# Designing a minibinder for an Anaerolinea DUF309 protein

Our target is a DUF309 domain-containing protein from Anaerolinea.

Target sequence: MNQLLHPNQPCTSQEAEEACTKAIHPSALRGIRAFNQGDYYAAHEELEIAWRAEKSVLRHVYRGILQIGLAYYHILRGNYRGAVKMFAYSRYWLSSFPDVCCGVHLEKLRQDAQKAESLLLKLGEENLSQFPKEFFKPIEMETC

Starting binder sequence: MNNLTKEDKKELAKLFKDYAKSGGSKDIAKFVDDVDKILEKRDEPFSWAVLLDVAAENDISEDEFEAVYNEIKDYKEENQ

Every structure and outcome we discuss is a computed prediction, untested in the laboratory.

## Helix 3 and the loop before it

We begin with P45F and A49Y. Swapped into the starting binder, our initial incumbent, they severely impair predicted binding. The binder's Pro45, in a loop, only grazes the target's Tyr41. Its Ala49, on helix 3, nestles against the target's Tyr41, His44 and Tyr73, with a backbone hydrogen bond to His44. A tyrosine may be too big for that spot, but the variant cannot be placed reliably, and we cannot separate the two edits.

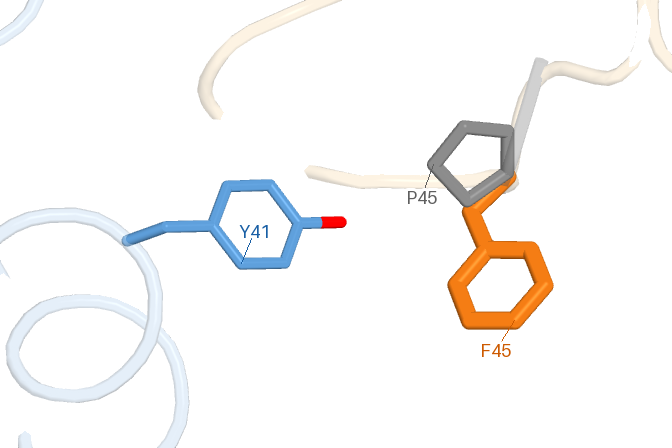
P45F near the target's Tyr41, laid onto the earlier pose, with the old side chain gray, the new one orange and target residues blue. These views use one predicted model apiece and draw its polar contacts as dashes; only those that persist from model to model count as bonds in the text.

Introduced into the binder, L52Y gives a predicted affinity that is badly compromised. Leu52, on helix 3, makes a hydrophobic contact with the target's Met86 and Tyr89. With tyrosine, no trustworthy complex emerges; presumably the longer, rigid ring fits this patch poorly.

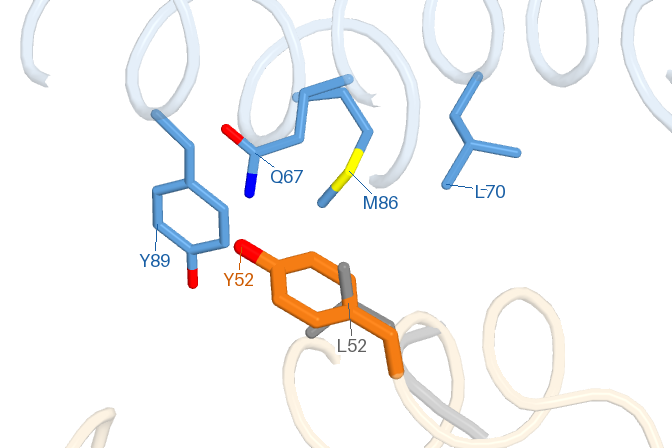
L52Y, laid onto the earlier pose, with the target's Gln67, Leu70, Met86 and Tyr89.

Now A49L, and the computed verdict is strongly detrimental. Alanine's methyl group fits against the target's aromatic rings, while leucine leaves the binding mode uncertain. This edit comes alone, so we can infer that there is little spare room here, and that extra bulk could disturb the backbone hydrogen bond to the target's His44.

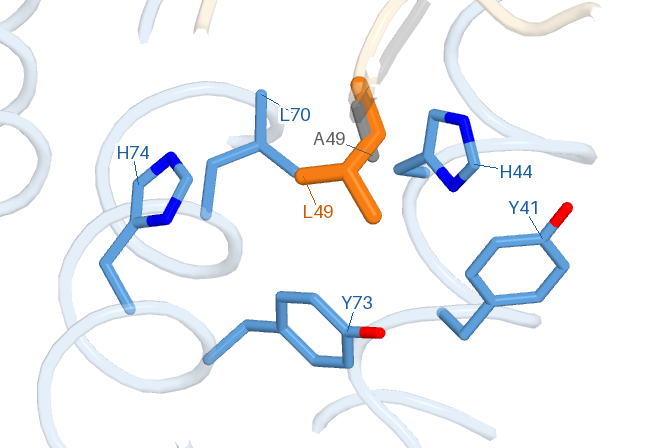
A49L among the target's Tyr41, His44, Leu70, Tyr73 and His74.

## Helix 4, its neighbors and the N-terminus

On this prediction, A56Q with E66D would make binding much weaker. The binder's Ala56, on helix 3, rests against the target's Lys85. Its Glu66, on helix 4, lies against the target's Trp51 and forms salt bridges with Arg59 and Arg63. Glutamine adds bulk, and aspartate keeps the charge but shortens the reach. Either could explain why the variant finds no dependable position.

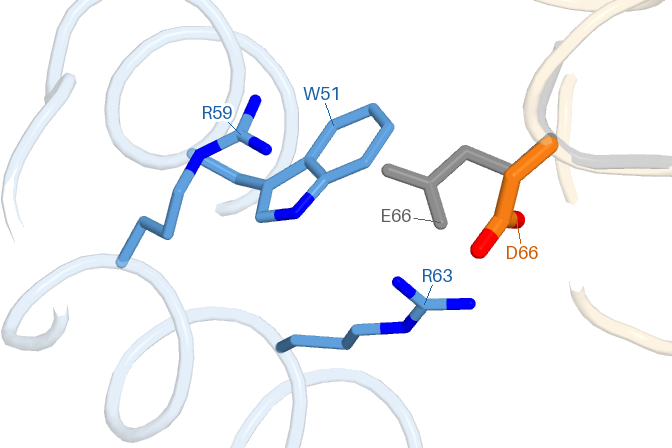
E66D, laid onto the earlier pose, with the target's Trp51, Arg59 and Arg63.

M1D with D74N: a far worse binder, as modelled. The binder's Met1 hydrogen-bonds through its backbone to the target's Arg77, and Asp74, on helix 4, forms a salt bridge with the target's Arg52. We have added a negative charge at one site and removed one at the other. The resulting complex is too uncertain to tell us which matters.

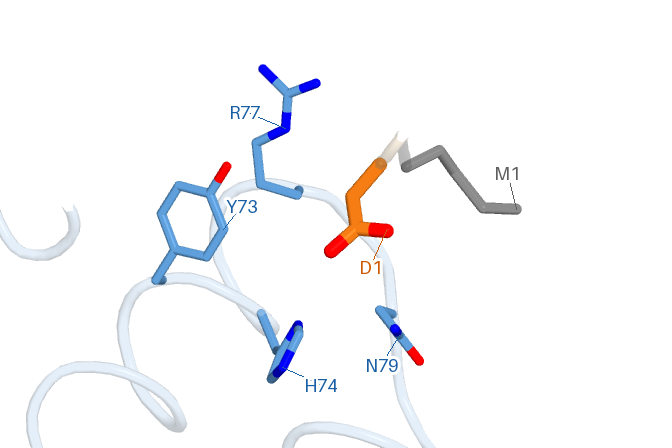
M1D near the target's Tyr73, His74, Arg77 and Asn79.

Swapped into the incumbent, K73F sharply impairs predicted binding. Lys73, on helix 4, forms a salt bridge with the target's Glu48 and lies along its Arg52. Phenylalanine yields no convincing arrangement. It gives up both charge and flexibility, and a stiff ring may sit badly between these charged side chains.

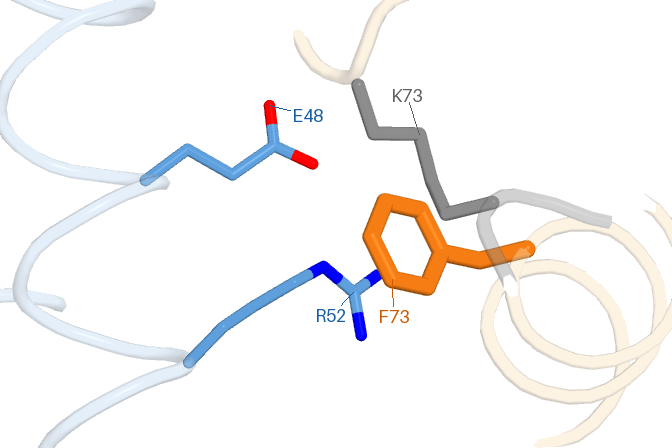
K73F beside the target's Glu48 and Arg52.

With D74A, the expected affinity is heavily compromised. Alanine can offer the target's Arg52 neither the original salt bridge nor a side-chain hydrogen bond, and the binder's placement becomes doubtful. That suggests the arginine needs a polar partner here.

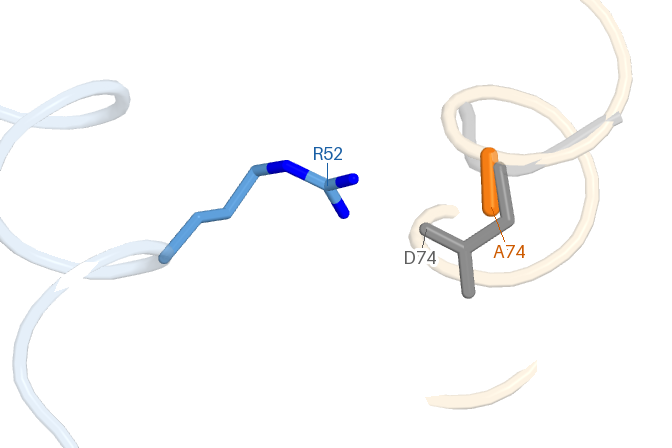
D74A, laid onto the earlier pose, opposite the target's Arg52.

Next we combine L52Y with E66I, and the predicted verdict is detrimental. Tyrosine again replaces the leucine facing the target's Met86 and Tyr89, while isoleucine removes the acid that pairs with the target's Arg59 and Arg63. The drop is smaller than for L52Y alone, but with no reliable structure, the contacts cannot tell us why.

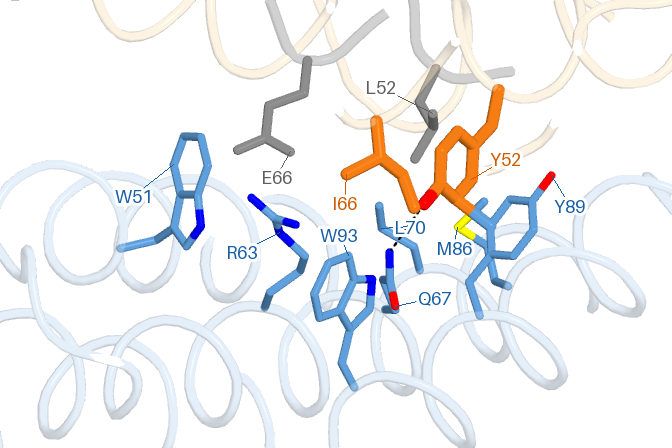
L52Y and E66I with target residues including Trp51, Arg63, Met86 and Tyr89.

## Around the target's Tyr41, Glu48 and Arg77

P45K with A49G would, on this prediction, make binding far weaker. Lysine replaces the loop proline at the fringe of the target's Tyr41. Glycine strips away the methyl group that meets the target's Tyr41, His44 and Tyr73, and it also tends to loosen helices. That is a plausible cause, though the variant has no well-defined position and neither edit is isolated.

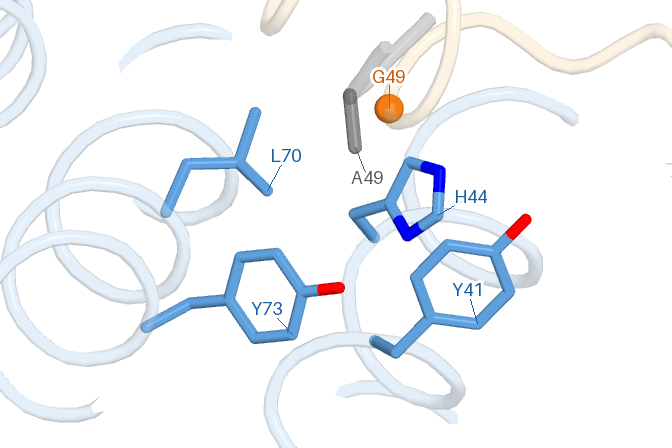
A49G with the target's Tyr41, His44, Leu70 and Tyr73.

M1D with Y69R: a much worse predicted binder. Alongside the change at the residue that meets the target's Arg77, we lose the binder's Tyr69, on helix 4, which leans on the target's Glu48 and hydrogen-bonds to it. Arginine could in principle pair with that glutamate, yet no credible complex appears. Both designs containing M1D fare badly, but each carries another edit.

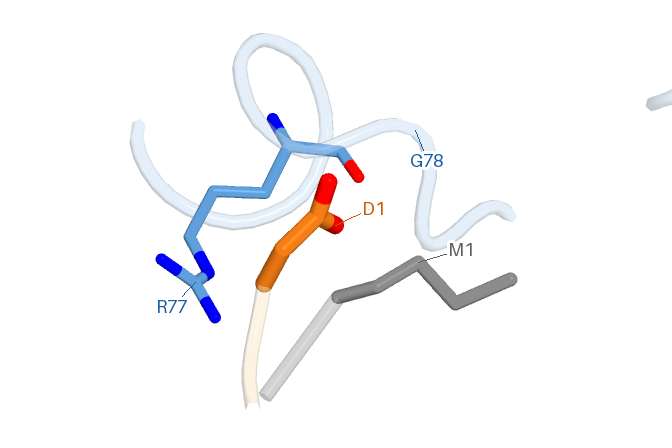
M1D, laid onto the earlier pose, near the target's Arg77 and Gly78.

Swapped into the incumbent, P45K and E57A boost predicted binding. Neither makes much contact itself. The binder's Lys45 has no lasting partner, where proline brushed the target's Tyr41. On helix 3, Glu57 had none either, and Ala57 just skims the target's Arg81. Elsewhere, the binder's Asp59 gains salt bridges with the target's Arg81 and Lys85, and its Ala49 reaches the target's Leu70, while some contacts with the target's Arg77, Tyr41 and Arg63 fade.

Perhaps the binder settles a little differently, though we cannot credit either edit alone. Since P45K is tolerated here, A49G looks the likelier culprit in the earlier pairing. We carry P45K and E57A forward in the new incumbent.

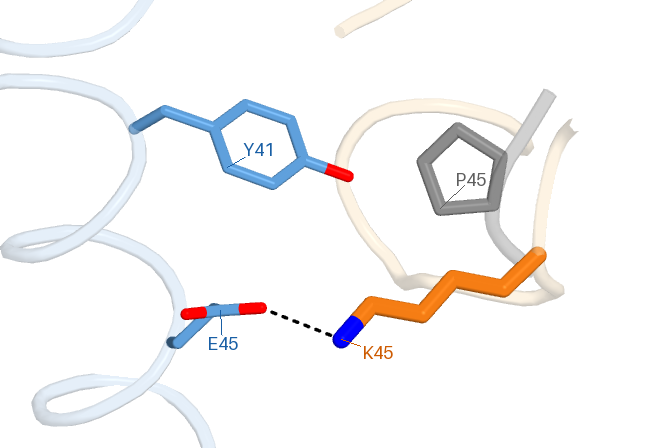
P45K near the target's Tyr41 and Glu45.

## The middle of the interface

Introduced into the binder, W48F gives a predicted affinity that is greatly improved. In the incumbent, Trp48 on helix 3 presses against the target's Glu48, Trp51, Arg63 and Leu66. Phenylalanine keeps those neighbors and adds the target's His44 and Leu70. The binder's Leu52 also reaches the target's Gln67, although a few contacts go, including a salt bridge from the binder's Asp63 to the target's Arg63. The smaller ring probably seats more comfortably in this partly hydrophobic site. W48F joins the incumbent.

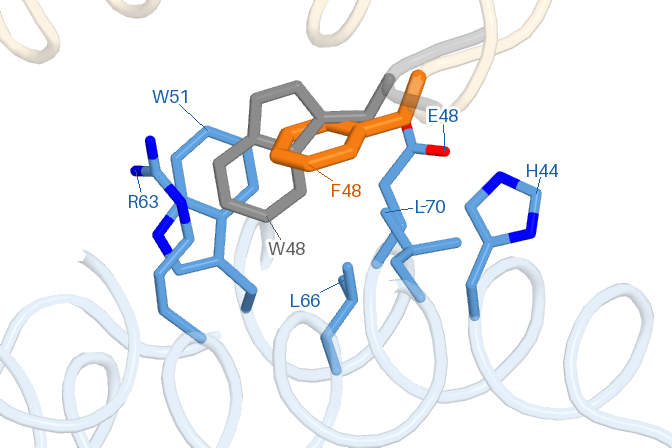
W48F among the target's His44, Glu48, Trp51, Arg63, Leu66 and Leu70.

Now F48W with E62A; the computed verdict is severely detrimental. This restores the bulkier ring and removes the side chain of Glu62, on helix 4, which forms a salt bridge with the target's Arg63, lies against its Tyr89 and Trp93, and hydrogen-bonds to Trp93. The variant cannot be positioned with any certainty. We already expect tryptophan to cost something, so the share due to E62A stays unknown.

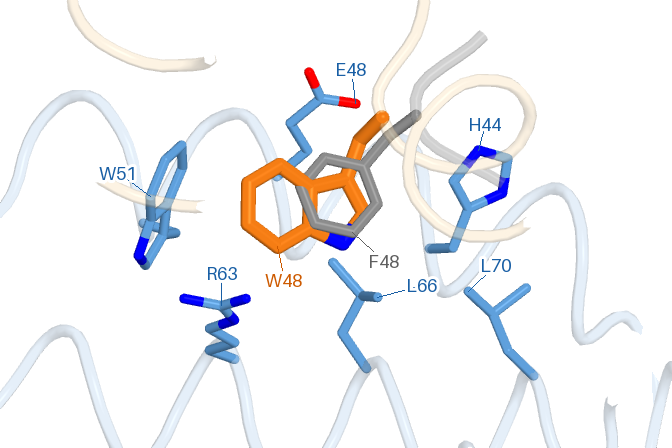
F48W with the target's His44, Glu48, Trp51, Arg63, Leu66 and Leu70.

## The target's Arg52, Met86 and Arg63

On this prediction, D74F would make binding much weaker. The binder again gives up its salt bridge to the target's Arg52, and the complex is left unresolved. Aromatic rings can stack against arginine, but we see no sign of that compensating. As with alanine, the missing polar group is the likely problem.

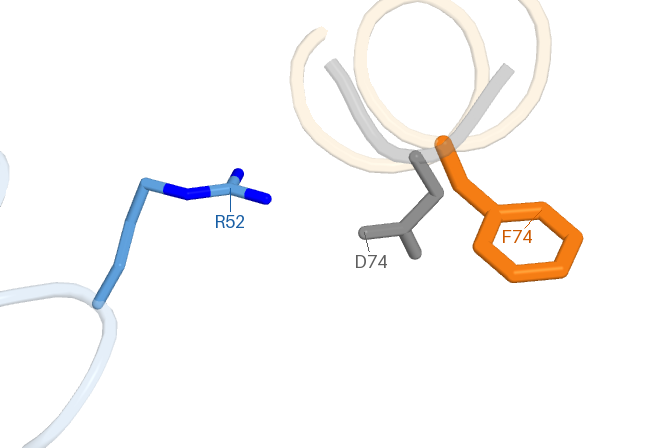
D74F opposite the target's Arg52.

L52R: a far worse binder, by prediction. The incumbent's Leu52 sits against the target's Gln67 and Met86, and arginine gives no settled binding mode. Tyrosine and arginine are both longer and more polar than leucine, so we infer that this site prefers a compact hydrophobic side chain.

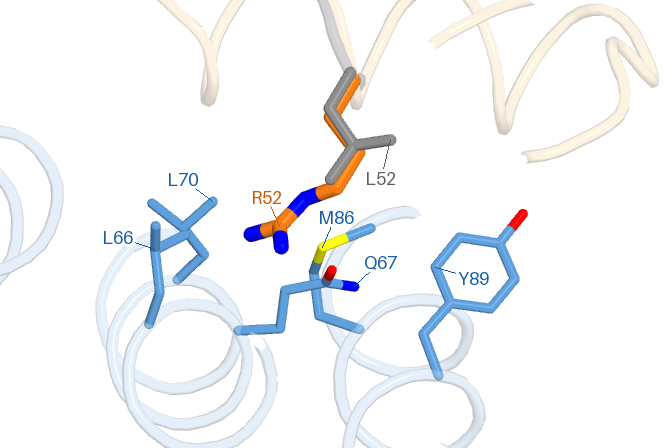
L52R, laid onto the earlier pose, with the target's Leu66, Gln67, Leu70, Met86 and Tyr89.

Swapped into the incumbent, E62R drastically impairs modelled binding. Glutamate pairs with the target's Arg63 and accepts a hydrogen bond from its Trp93. Arginine can do neither, and would bring positive charges face to face, which may be why no reliable complex forms. This time position 62 changes alone, so we have direct evidence that it matters to the prediction.

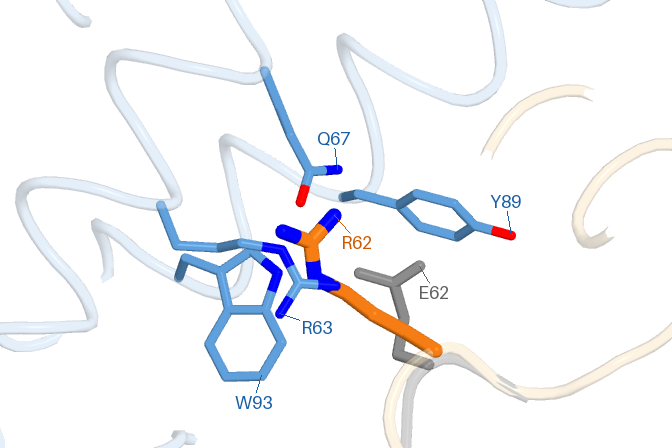
E62R, laid onto the earlier pose, with the target's Arg63, Gln67, Tyr89 and Trp93.

## The N-terminus and helix 4

With N2K in the binder, the expected affinity is improved. Asn2, in the N-terminal loop, makes only glancing contact with the target's Arg77. Lys2 forms a backbone hydrogen bond to that arginine and lies against the target's Tyr41, so its long side chain may help secure the loop. Elsewhere, the binder's Ala49 regains the target's Tyr41, Ala56 hydrogen-bonds through its backbone to the target's Arg81, and Glu62 recovers a hydrogen bond to the target's Gln67.

Meanwhile, the binder's Phe48 lets go of the target's His44 and Arg63, and its Leu52 leaves the target's Gln67, so those contacts seem dispensable. We keep N2K in the incumbent.

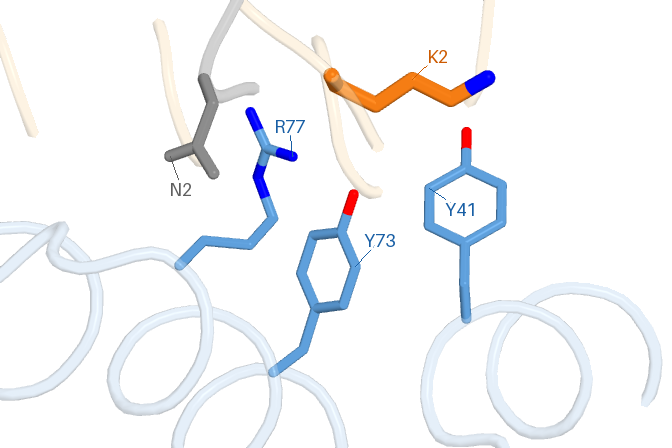
N2K with the target's Tyr41, Tyr73 and Arg77, the old binder laid onto the new pose.

For K73M with D74N, the computed verdict is essentially inconsequential. In the incumbent, Lys73 lies along the target's Arg52 with no salt bridge to its Glu48, and methionine does the same job. Asn74 replaces the salt bridge to the target's Arg52 with a hydrogen bond. Other contacts are traded: the binder's Met1 reaches the target's Tyr41, for instance, while its Asn70 loses a hydrogen bond to the target's Arg52.

It appears that a flexible chain at 73 and a hydrogen-bond acceptor at 74 can suffice, at least together. This also casts more suspicion on M1D in its earlier pairing with D74N, though the background has changed. The incumbent stays.

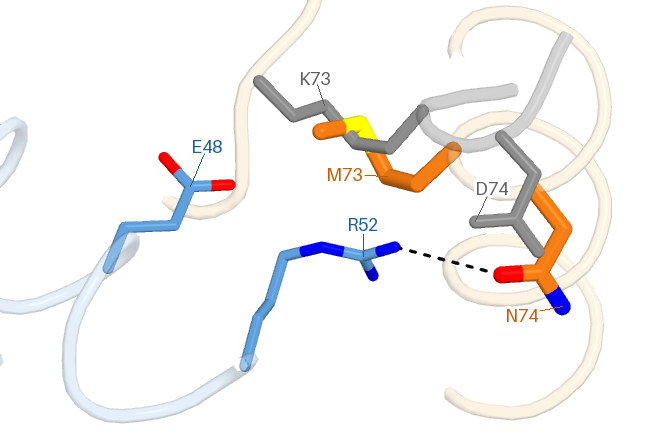
K73M and D74N with the target's Glu48 and Arg52.

On this prediction, F65A would leave binding about the same. Position 65 is on helix 4, but neither phenylalanine nor alanine makes sustained contact with the target, which probably explains the indifference. There are shifts nearby: the binder's Leu52 reaches the target's Tyr89, and its Asp59 loses the salt bridge to the target's Lys85. We do not carry this edit forward.

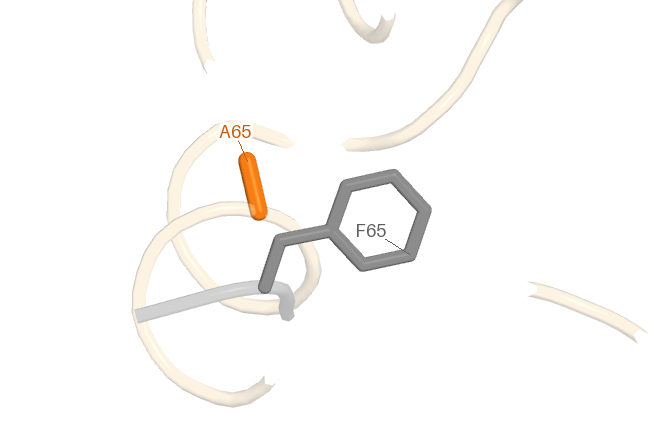
F65A, with no target residue close enough to be drawn.

## What this target asks of a binder

Our best design carries N2K, P45K, W48F and E57A. It is predicted to bind far better than the starting design, with an interface that is modelled confidently.

Final binder sequence: MKNLTKEDKKELAKLFKDYAKSGGSKDIAKFVDDVDKILEKRDEKFSFAVLLDVAAANDISEDEFEAVYNEIKDYKEENQ

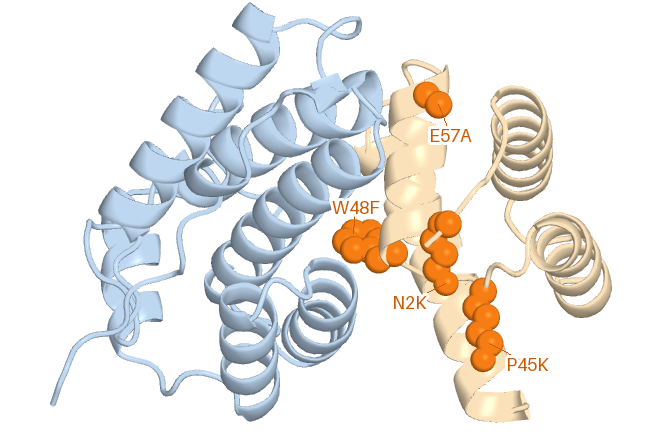
The final complex, with the target pale blue, the binder pale orange and the side chains that differ from the start as orange spheres.

On helix 3, the predictions favor a close fit with modest side chains. They prefer phenylalanine to tryptophan at binder position 48, against the target's Glu48, Trp51 and Leu66. They favor alanine at 49, against the target's Tyr41, His44 and Leu70, and leucine at 52, against the target's Met86.

Around that center, they favor acidic and polar partners for the target's arginines. The binder's Glu62 and Glu66 meet the target's Arg63, with Glu62 also hydrogen-bonding to the target's Gln67 and Trp93. The binder's Asn70, Asp74 and Glu77 gather around the target's Arg52, and its Asp59 pairs with the target's Arg81 and Lys85. Of these positions, only 62 and 74 are tested by single edits, and 74 accepts asparagine alongside methionine at 73. At the edge, the predictions favor lysine at binder position 2, against the target's Tyr41, and the pairing of Lys45 with Ala57, whose effect seems indirect.

What they advise against in the binder is extra bulk at 49, long polar side chains at 52, a positive charge at 62, an aromatic ring at 73 and a nonpolar side chain at 74.